# Side-chain swaps in a nanobody against a VOC domain-containing protein

The surface that the nanobody covers on its target, a VOC domain-containing protein from Rhodospirillales, is mostly helical, with charged and polar side chains surrounding an alanine. All structures and outcomes described here are computed predictions, and no binding has been measured.

Target sequence: MRMDHTTLQTNHLEETKNFFCEVLELHPGDRPPFDFPGYWLYNQIDKHPIIHLIGTEEKIGNNTGALHHLAYLGDPERYNEFDARISVMAWAQDRRIVPESGIRQIFVTGPHNIYVELNFPEAA

Starting nanobody sequence: EVQLVESGGGLVQAGESLRLSCAASGSLSGLNWMGWYRQPPGKQREGVAAIASNGFEGYAESVKGRFAISKANAKNTVYLQMNSLRPEDTAVYYCKVQIETDSYWGQGTQVTVSS

Co-folded model of the target and the binder:
Amino acid sequence: MRMDHTTLQTNHLEETKNFFCEVLELHPGDRPPFDFPGYWLYNQIDKHPIIHLIGTEEKIGNNTGALHHLAYLGDPERYNEFDARISVMAWAQDRRIVPESGIRQIFVTGPHNIYVELNFPEAA
Amino acid sequence: EVQLVESGGGLVQAGESLRLSCAASGSLSGLNWMGWYRQPPGKQREGVAAIASNGFEGYAESVKGRFAISKANAKNTVYLQMNSLRPEDTAVYYCKVQIETDSYWGQGTQVTVSS
């Protein structure tokens, strides 16, 4: 089994789309003509939408329950680009280095307290 | 150590342009990125624009299309071109340099945009 996608509901569809697109370098693309608003978000590596957003007027709140965060693997050579771009965003954020392995991490909190981790494996 | 000197701030009318400069002294070996932050009156400091060592640019949503960041590597200088200025762009603008895990900040330069 491989992960196909994550589906998220949101009261803030445009803001949530912008969050994922800007933080993860995703882009909205082709989506079946559902009768509800949403986006399918694609990365440039796969021609497959890894994030599905569903717009709703129901209050979603800021409690993600047992889902603590989502983690994504970045190209280690692109850490400085992501660090620079994310550092000027208004989203709450943090930087960490995993002990021993030296993996550089960027954590970003988006709408509904969606917590996202970007991992950049380090070649020392 | 790296020291940063900002210049180019001032008073302008809405719709006008202004260019900020930040000269870095000392070694920029290991530079990750350079950038600009601002602190509007009565608000927390917020990011404006950043440029990575390889030239990749990032912008805050509120300034996209109006502001442009650039750098002159030979002079260790980063610039912020601010076009179509609005009263809400009024702030103290700070230069920031990130070298590995170390952050360096300038003293700030005041930008005031009158209506």

Residues are numbered sequentially along each chain, not by an antibody scheme. In the starting CDR1, Asn32 rests against target Asn80, while Trp33 lies across target Asp83, Ala84 and Ser87 and hydrogen bonds to Asp83. In CDR2, Ala50 meets target Ala84, Asn54 hydrogen bonds to target Glu81, and Phe56 covers target Glu81 and Arg85. Framework Tyr37 hydrogen bonds to the backbone of target Ser87. Framework Lys64 forms a salt bridge with target Glu22, which also lies near the like-charged Glu61 of the binder.

Each variant carries one swap in the template, meaning the best design so far.

## G58A

Predicted binding after G58A is better than that of the starting template. Gly58 in CDR2 only grazes target Arg85 and Val88, whereas Ala58 packs against Arg85. The added methyl group probably fills a small gap beside the arginine, and it may also stiffen the backbone. Ala58 is carried forward.

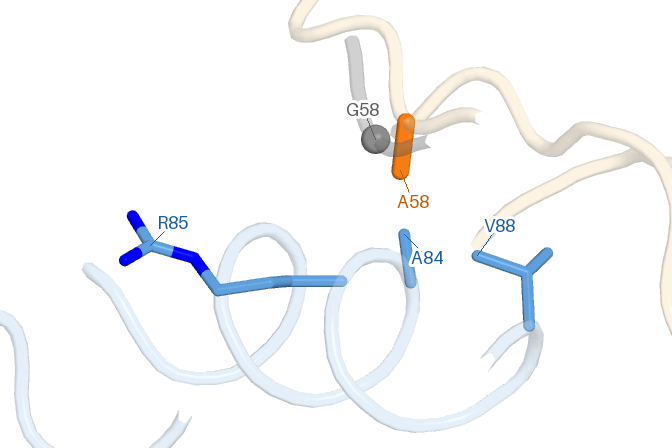
G58A is shown with target Ala84, Arg85 and Val88, with the old side chain in gray, the new one in orange and target residues in blue. The close-ups each come from a single predicted structure, whose polar contacts are dashed; the text counts only contacts that most of the models share.

## Y59S

The predicted effect of Y59S on binding is unfavorable. Both tyrosine and serine at this CDR2 position make only glancing contact with target Val88, so the contacts do not explain the loss. The ring may instead help support the nanobody's own structure. The template keeps Tyr59.

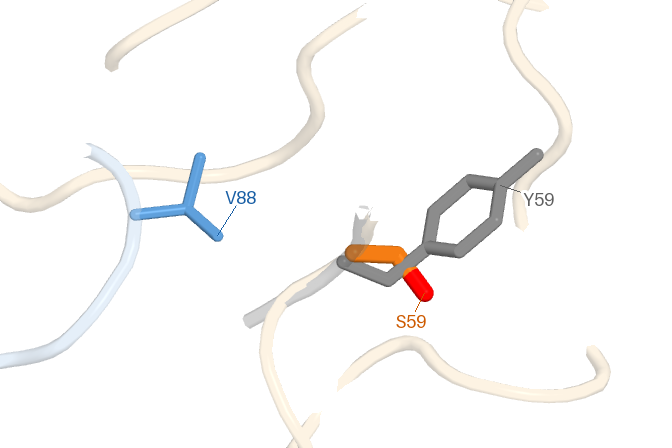
Y59S is shown beside target Val88.

## E57A

The variant containing E57A is predicted to bind about as tightly as the template. Neither Glu57 nor Ala57 in CDR2 makes a lasting contact with the target, which is consistent with the charge mattering little here. The swap is not adopted.

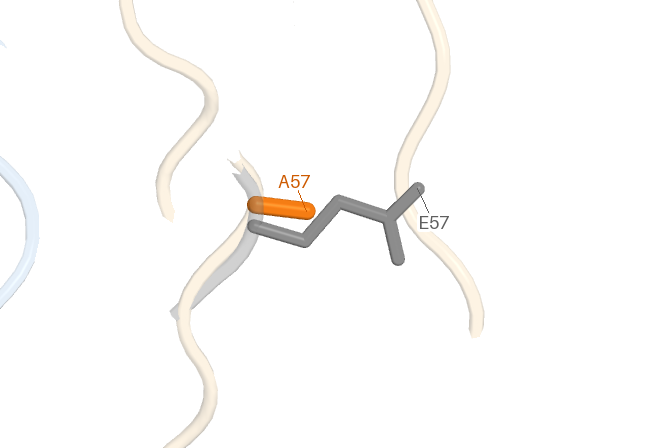
E57A is shown with no target residue near enough to be drawn.

## F56I

Modelled binding after F56I is far worse than that of the template. Phe56 in CDR2 lies against target Glu81 and Arg85, but the isoleucine variant cannot be placed reliably on the target. Isoleucine is hydrophobic yet branched, which suggests that a flat ring suits these long side chains better than nonpolar bulk alone. Phe56 stays.

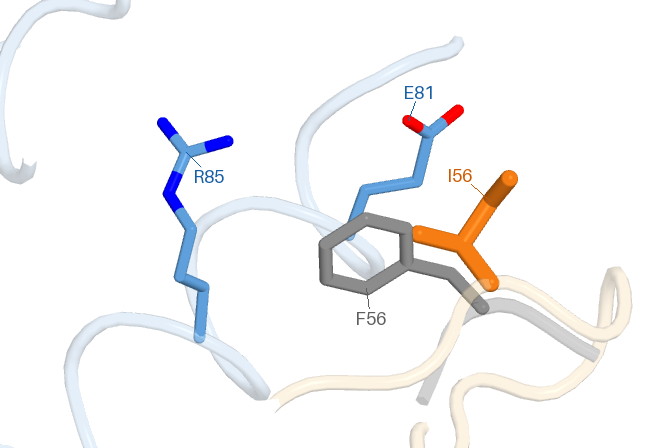
F56I is shown with target Glu81 and Arg85.

## F56W

For F56W, the computed effect on binding is strongly unfavorable. The packing of Phe56 against target Glu81 and Arg85 gives way to an uncertain binding geometry. Aromatic character alone therefore seems insufficient, and the larger fused ring may not fit the space. The template is unchanged.

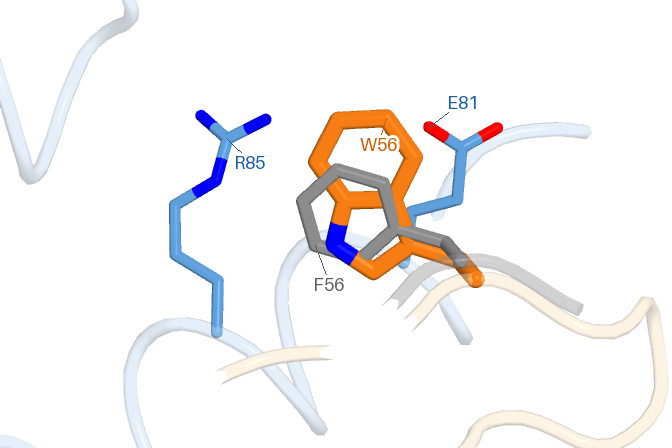
F56W appears alongside target Glu81 and Arg85.

## A52R

The sequence containing A52R is expected to bind far more loosely than the template. Ala52 in CDR2 sits against target Asn80, and no dependable pose emerges with arginine. Where a methyl group already reaches the helix, a long charged side chain probably has too little room. Ala52 is retained.

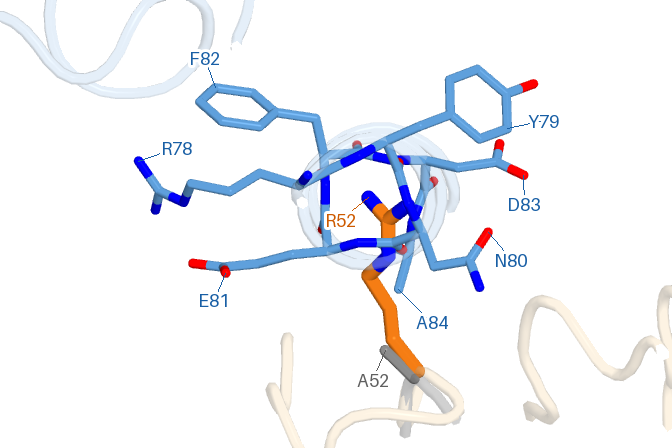
The A52R variant is laid onto the template's pose, among target residues including Asn80, Glu81, Asp83 and Ala84.

## F56R

Binding after F56R is predicted to be worse than that of the template. The ring that covers target Glu81 and Arg85 is removed, and the variant has no well-defined placement. Arginine could in principle pair with Glu81, but it would also bring positive charge close to Arg85. The swap is set aside.

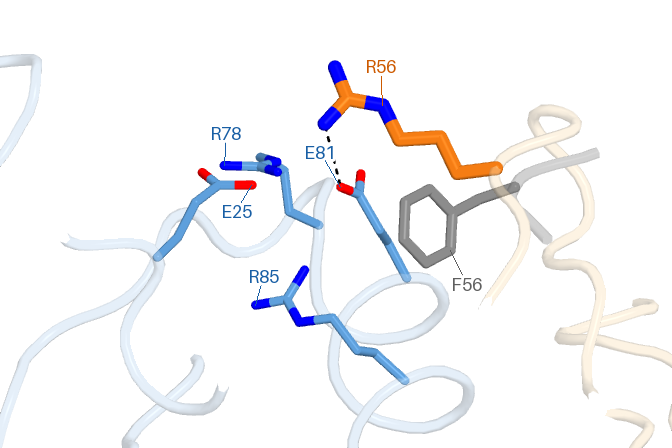
F56R is shown with target Glu25, Arg78, Glu81 and Arg85.

## A52N

The prediction for A52N is strongly unfavorable. Binder Ala52 packs against target Asn80, whereas the asparagine variant yields no trustworthy complex. Although two amides can hydrogen bond, even this modest increase in size may be more than the site accepts. Ala52 remains.

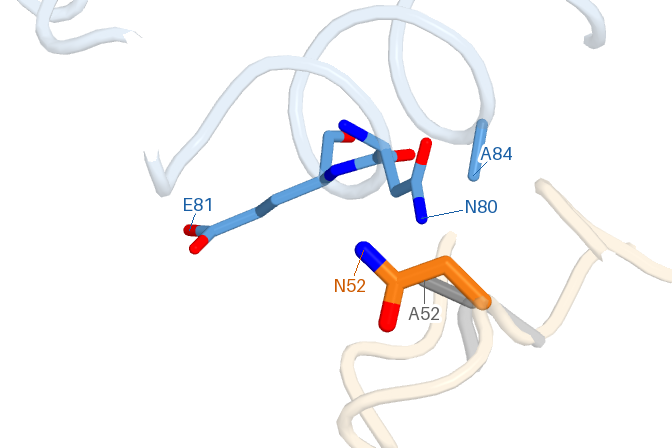
The A52N variant is superimposed on the template's pose beside target Asn80, Glu81 and Ala84.

## A52L

The A52L variant is modelled as binding far more loosely than the template. The close fit of Ala52 against target Asn80 is again replaced by an unresolved pose. Charged, polar and nonpolar replacements all fare badly, so size is the likeliest common cause. The template keeps its alanine.

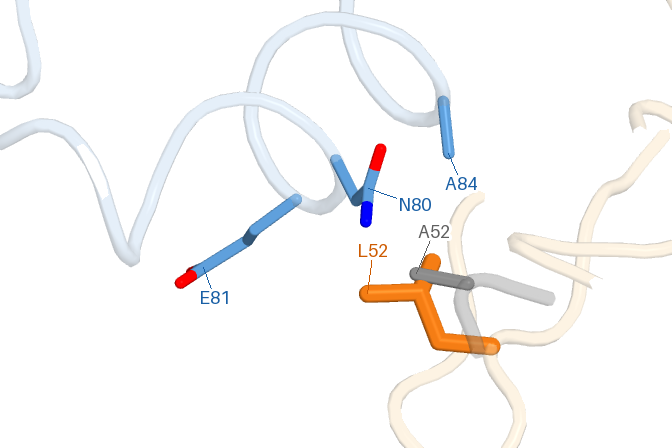
A52L is shown with target Asn80, Glu81 and Ala84.

## F56Y

Computed binding after F56Y is better than that of the template. Tyr56 preserves the packing of phenylalanine against target Glu81 and Arg85 and adds a hydrogen bond to Arg85. The gain plausibly comes from keeping the same ring while adding a hydroxyl suited to these polar surroundings. Tyr56 joins Ala58 in the template.

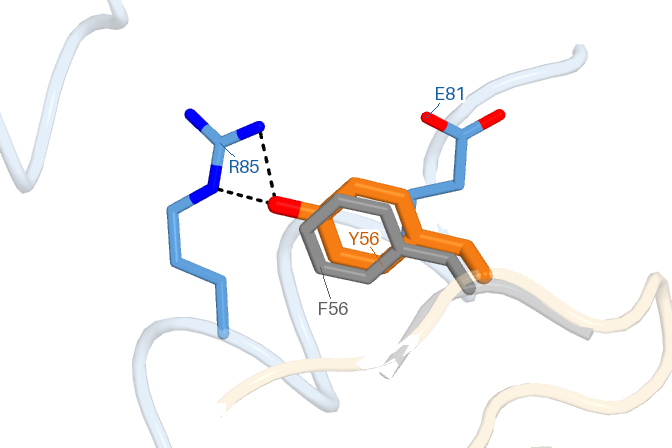
F56Y is shown next to target Glu81 and Arg85.

## S53Y

The expected effect of S53Y on binding is strongly unfavorable. Ser53 in CDR2 hydrogen bonds to target Asn80, while Tyr53 scarcely reaches that residue. Both side chains bear a hydroxyl, but tyrosine holds it much farther from the backbone, probably too far to reproduce the bond. Ser53 is kept.

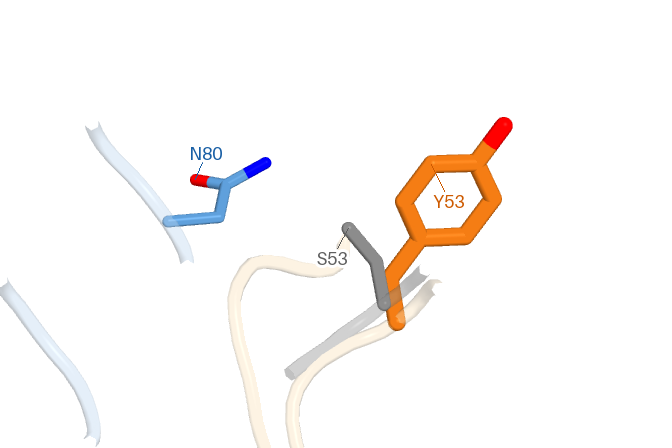
S53Y is shown beside target Asn80.

## Y56D

The sequence containing Y56D is predicted to bind much more weakly than the template. Tyr56 provides packing against target Glu81 and Arg85 and a hydrogen bond to the latter, whereas the aspartate variant finds no convincing position. Aspartate might attract Arg85, but it lacks the broad ring surface and may be repelled by Glu81. Tyr56 stays.

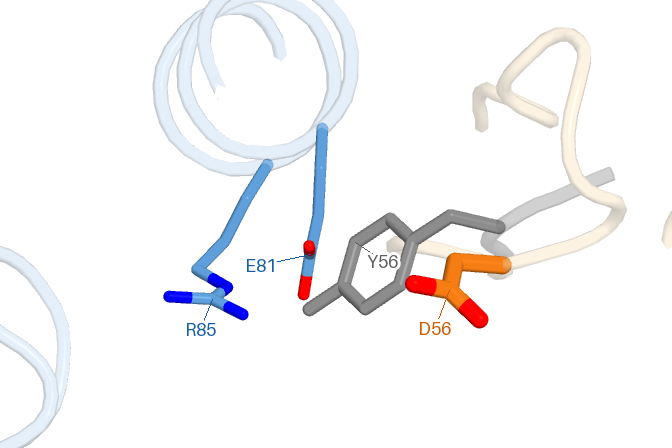
Y56D is shown with target Glu81 and Arg85.

## Y56H

Predicted binding after Y56H is far worse than that of the template. The pose becomes too uncertain to tell whether histidine keeps any of the tyrosine contacts with target Glu81 and Arg85. Its smaller, more polar ring appears to be a poor substitute for the single six-membered ring of phenylalanine or tyrosine. The swap is not carried forward.

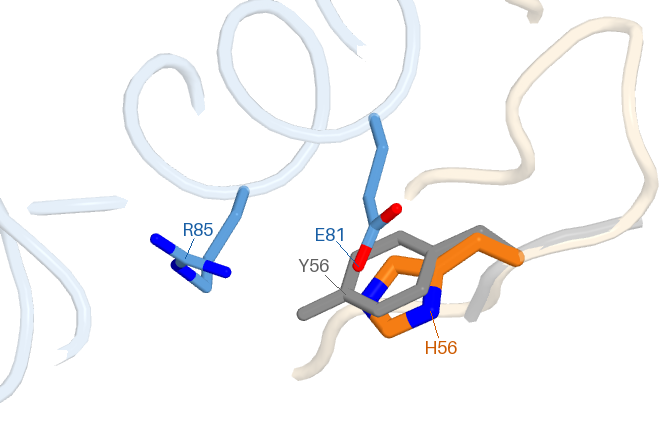
Y56H appears beside target Glu81 and Arg85.

## W33F

The modelled effect of W33F on binding is favorable. In CDR1, Phe33 covers target Asp83, Ala84 and Ser87 as Trp33 does, although the hydrogen bond from this position to Asp83 is lost. Elsewhere, the backbone of binder Leu31 gains a hydrogen bond to target Asn80. Binder Tyr37 now packs against target Ser87 and bonds to its side chain instead of its backbone. The smaller ring may let neighboring residues settle against the helix, outweighing the lost bond. Phe33 enters the template.

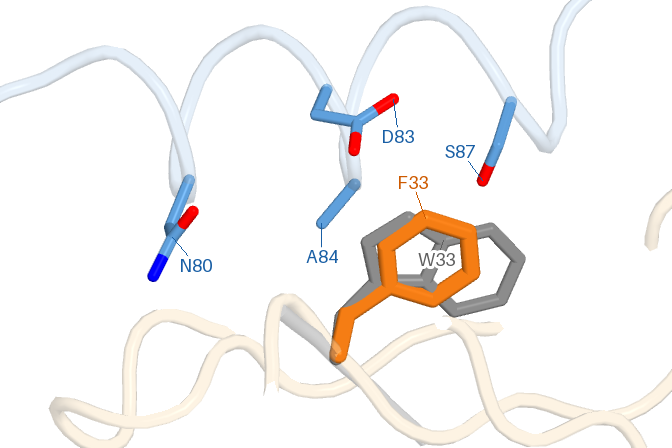
W33F is shown with target Asn80, Asp83, Ala84 and Ser87.

## A58L

The variant containing A58L is expected to bind far more loosely than the template. Ala58 rests against target Arg85, while the leucine variant has no reliable bound arrangement. The gap that accommodates a methyl group is probably too small for a branched side chain. Ala58 is retained.

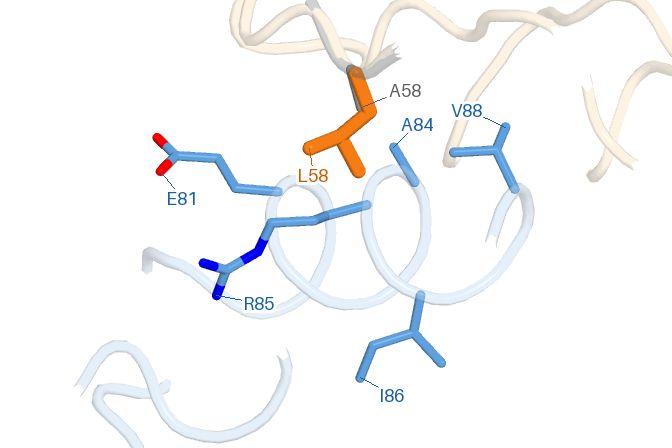
The A58L variant is laid onto the template's pose near target Glu81, Ala84, Arg85, Ile86 and Val88.

## N32I

Computed binding after N32I is on par with that of the template. Asn32 in CDR1 contacts target Asn80 and, in this template, hydrogen bonds to target Asp83. Ile32 packs more broadly, against target Tyr79, Asn80 and Asp83, but gives up that bond, and the bond from the binder's Leu31 backbone to Asn80 also disappears. Added packing and lost hydrogen bonding seem to offset each other. The template keeps Asn32.

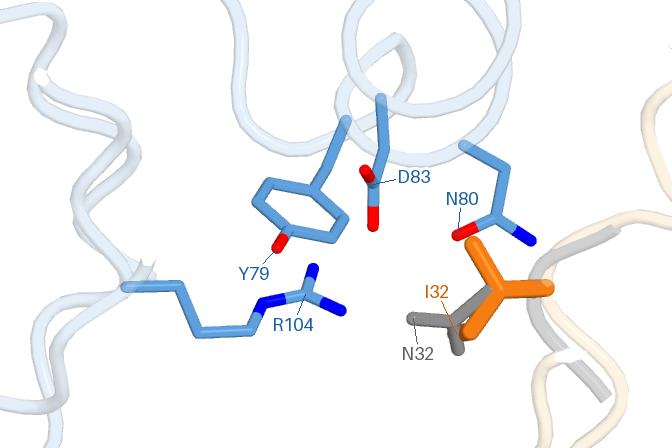
N32I is shown with target Tyr79, Asn80, Asp83 and Arg104.

## A58G

The predicted effect of A58G is strongly unfavorable. The packing of Ala58 against target Arg85 is reduced to marginal contact with Arg85 and Val88, supporting the idea that the methyl group fills a useful space. This loss is more pronounced than the earlier gain from G58A. The template now includes Phe33 and Tyr56, but the contacts do not explain the difference in size. Ala58 stays.

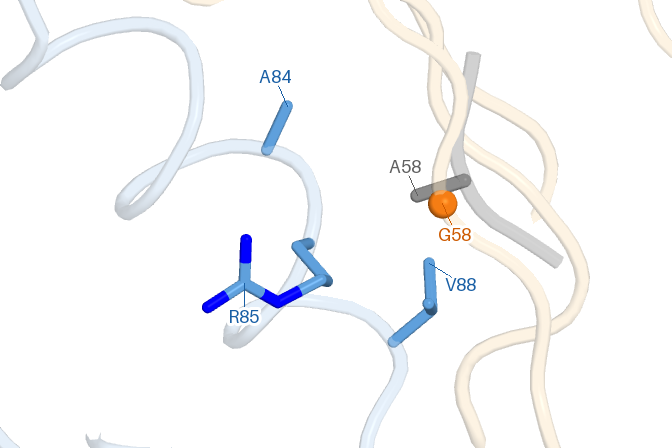
A58G is shown with target Ala84, Arg85 and Val88.

## W33F/F56Y/G58A

The best design overall carries W33F/F56Y/G58A and is predicted to bind far better than the starting nanobody, with moderate confidence in the modelled interface.

Final sequence: EVQLVESGGGLVQAGESLRLSCAASGSLSGLNFMGWYRQPPGKQREGVAAIASNGYEAYAESVKGRFAISKANAKNTVYLQMNSLRPEDTAVYYCKVQIETDSYWGQGTQVTVSS

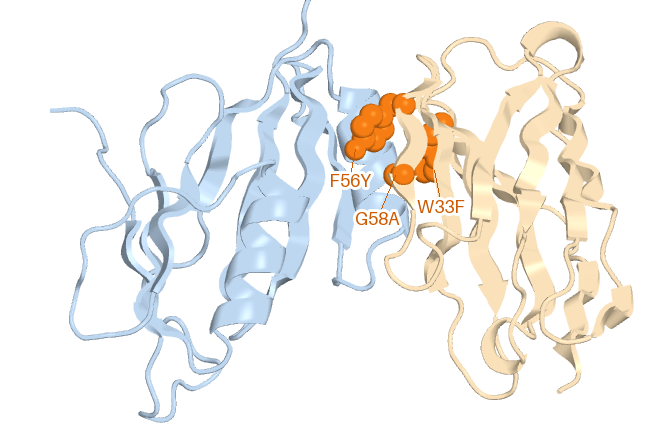
The whole final complex is shown with the target in pale blue, the binder in pale orange and the side chains that differ from the start as orange spheres.

The predictions favor a binder that fits closely along the target helix from Tyr79 to Val88, with CDR1 and CDR2 carrying most of the interface and CDR3 adding a contact between Thr101 and target Ile97. At binder position 33, phenylalanine is preferred to tryptophan over target Asp83, Ala84 and Ser87. At position 56, tyrosine is preferred against target Glu81 and Arg85, followed by phenylalanine. The Tyr56 hydrogen bond to Arg85 is not evident in the final model, so ring packing is the more consistent feature there.

Beside these rings, the predictions favor small binder residues: alanine at 52 against target Asn80, serine at 53 to hydrogen bond to the same residue, and alanine at 58 against target Arg85. Binder Leu31, Tyr37, Ala50 and Asn54 also contact the helix, but their preferences are untested, as is the effect of the like charges on binder Glu61 and target Glu22. Isoleucine at binder position 32 and alanine at 57 are tolerated without predicted gain.

The predictions disfavor larger side chains at binder positions 52, 53 and 58, glycine at 58, serine at 59, and every tested departure from a single six-membered ring at 56. On this surface, they favor modest adjustments of size and polarity that preserve the existing packing.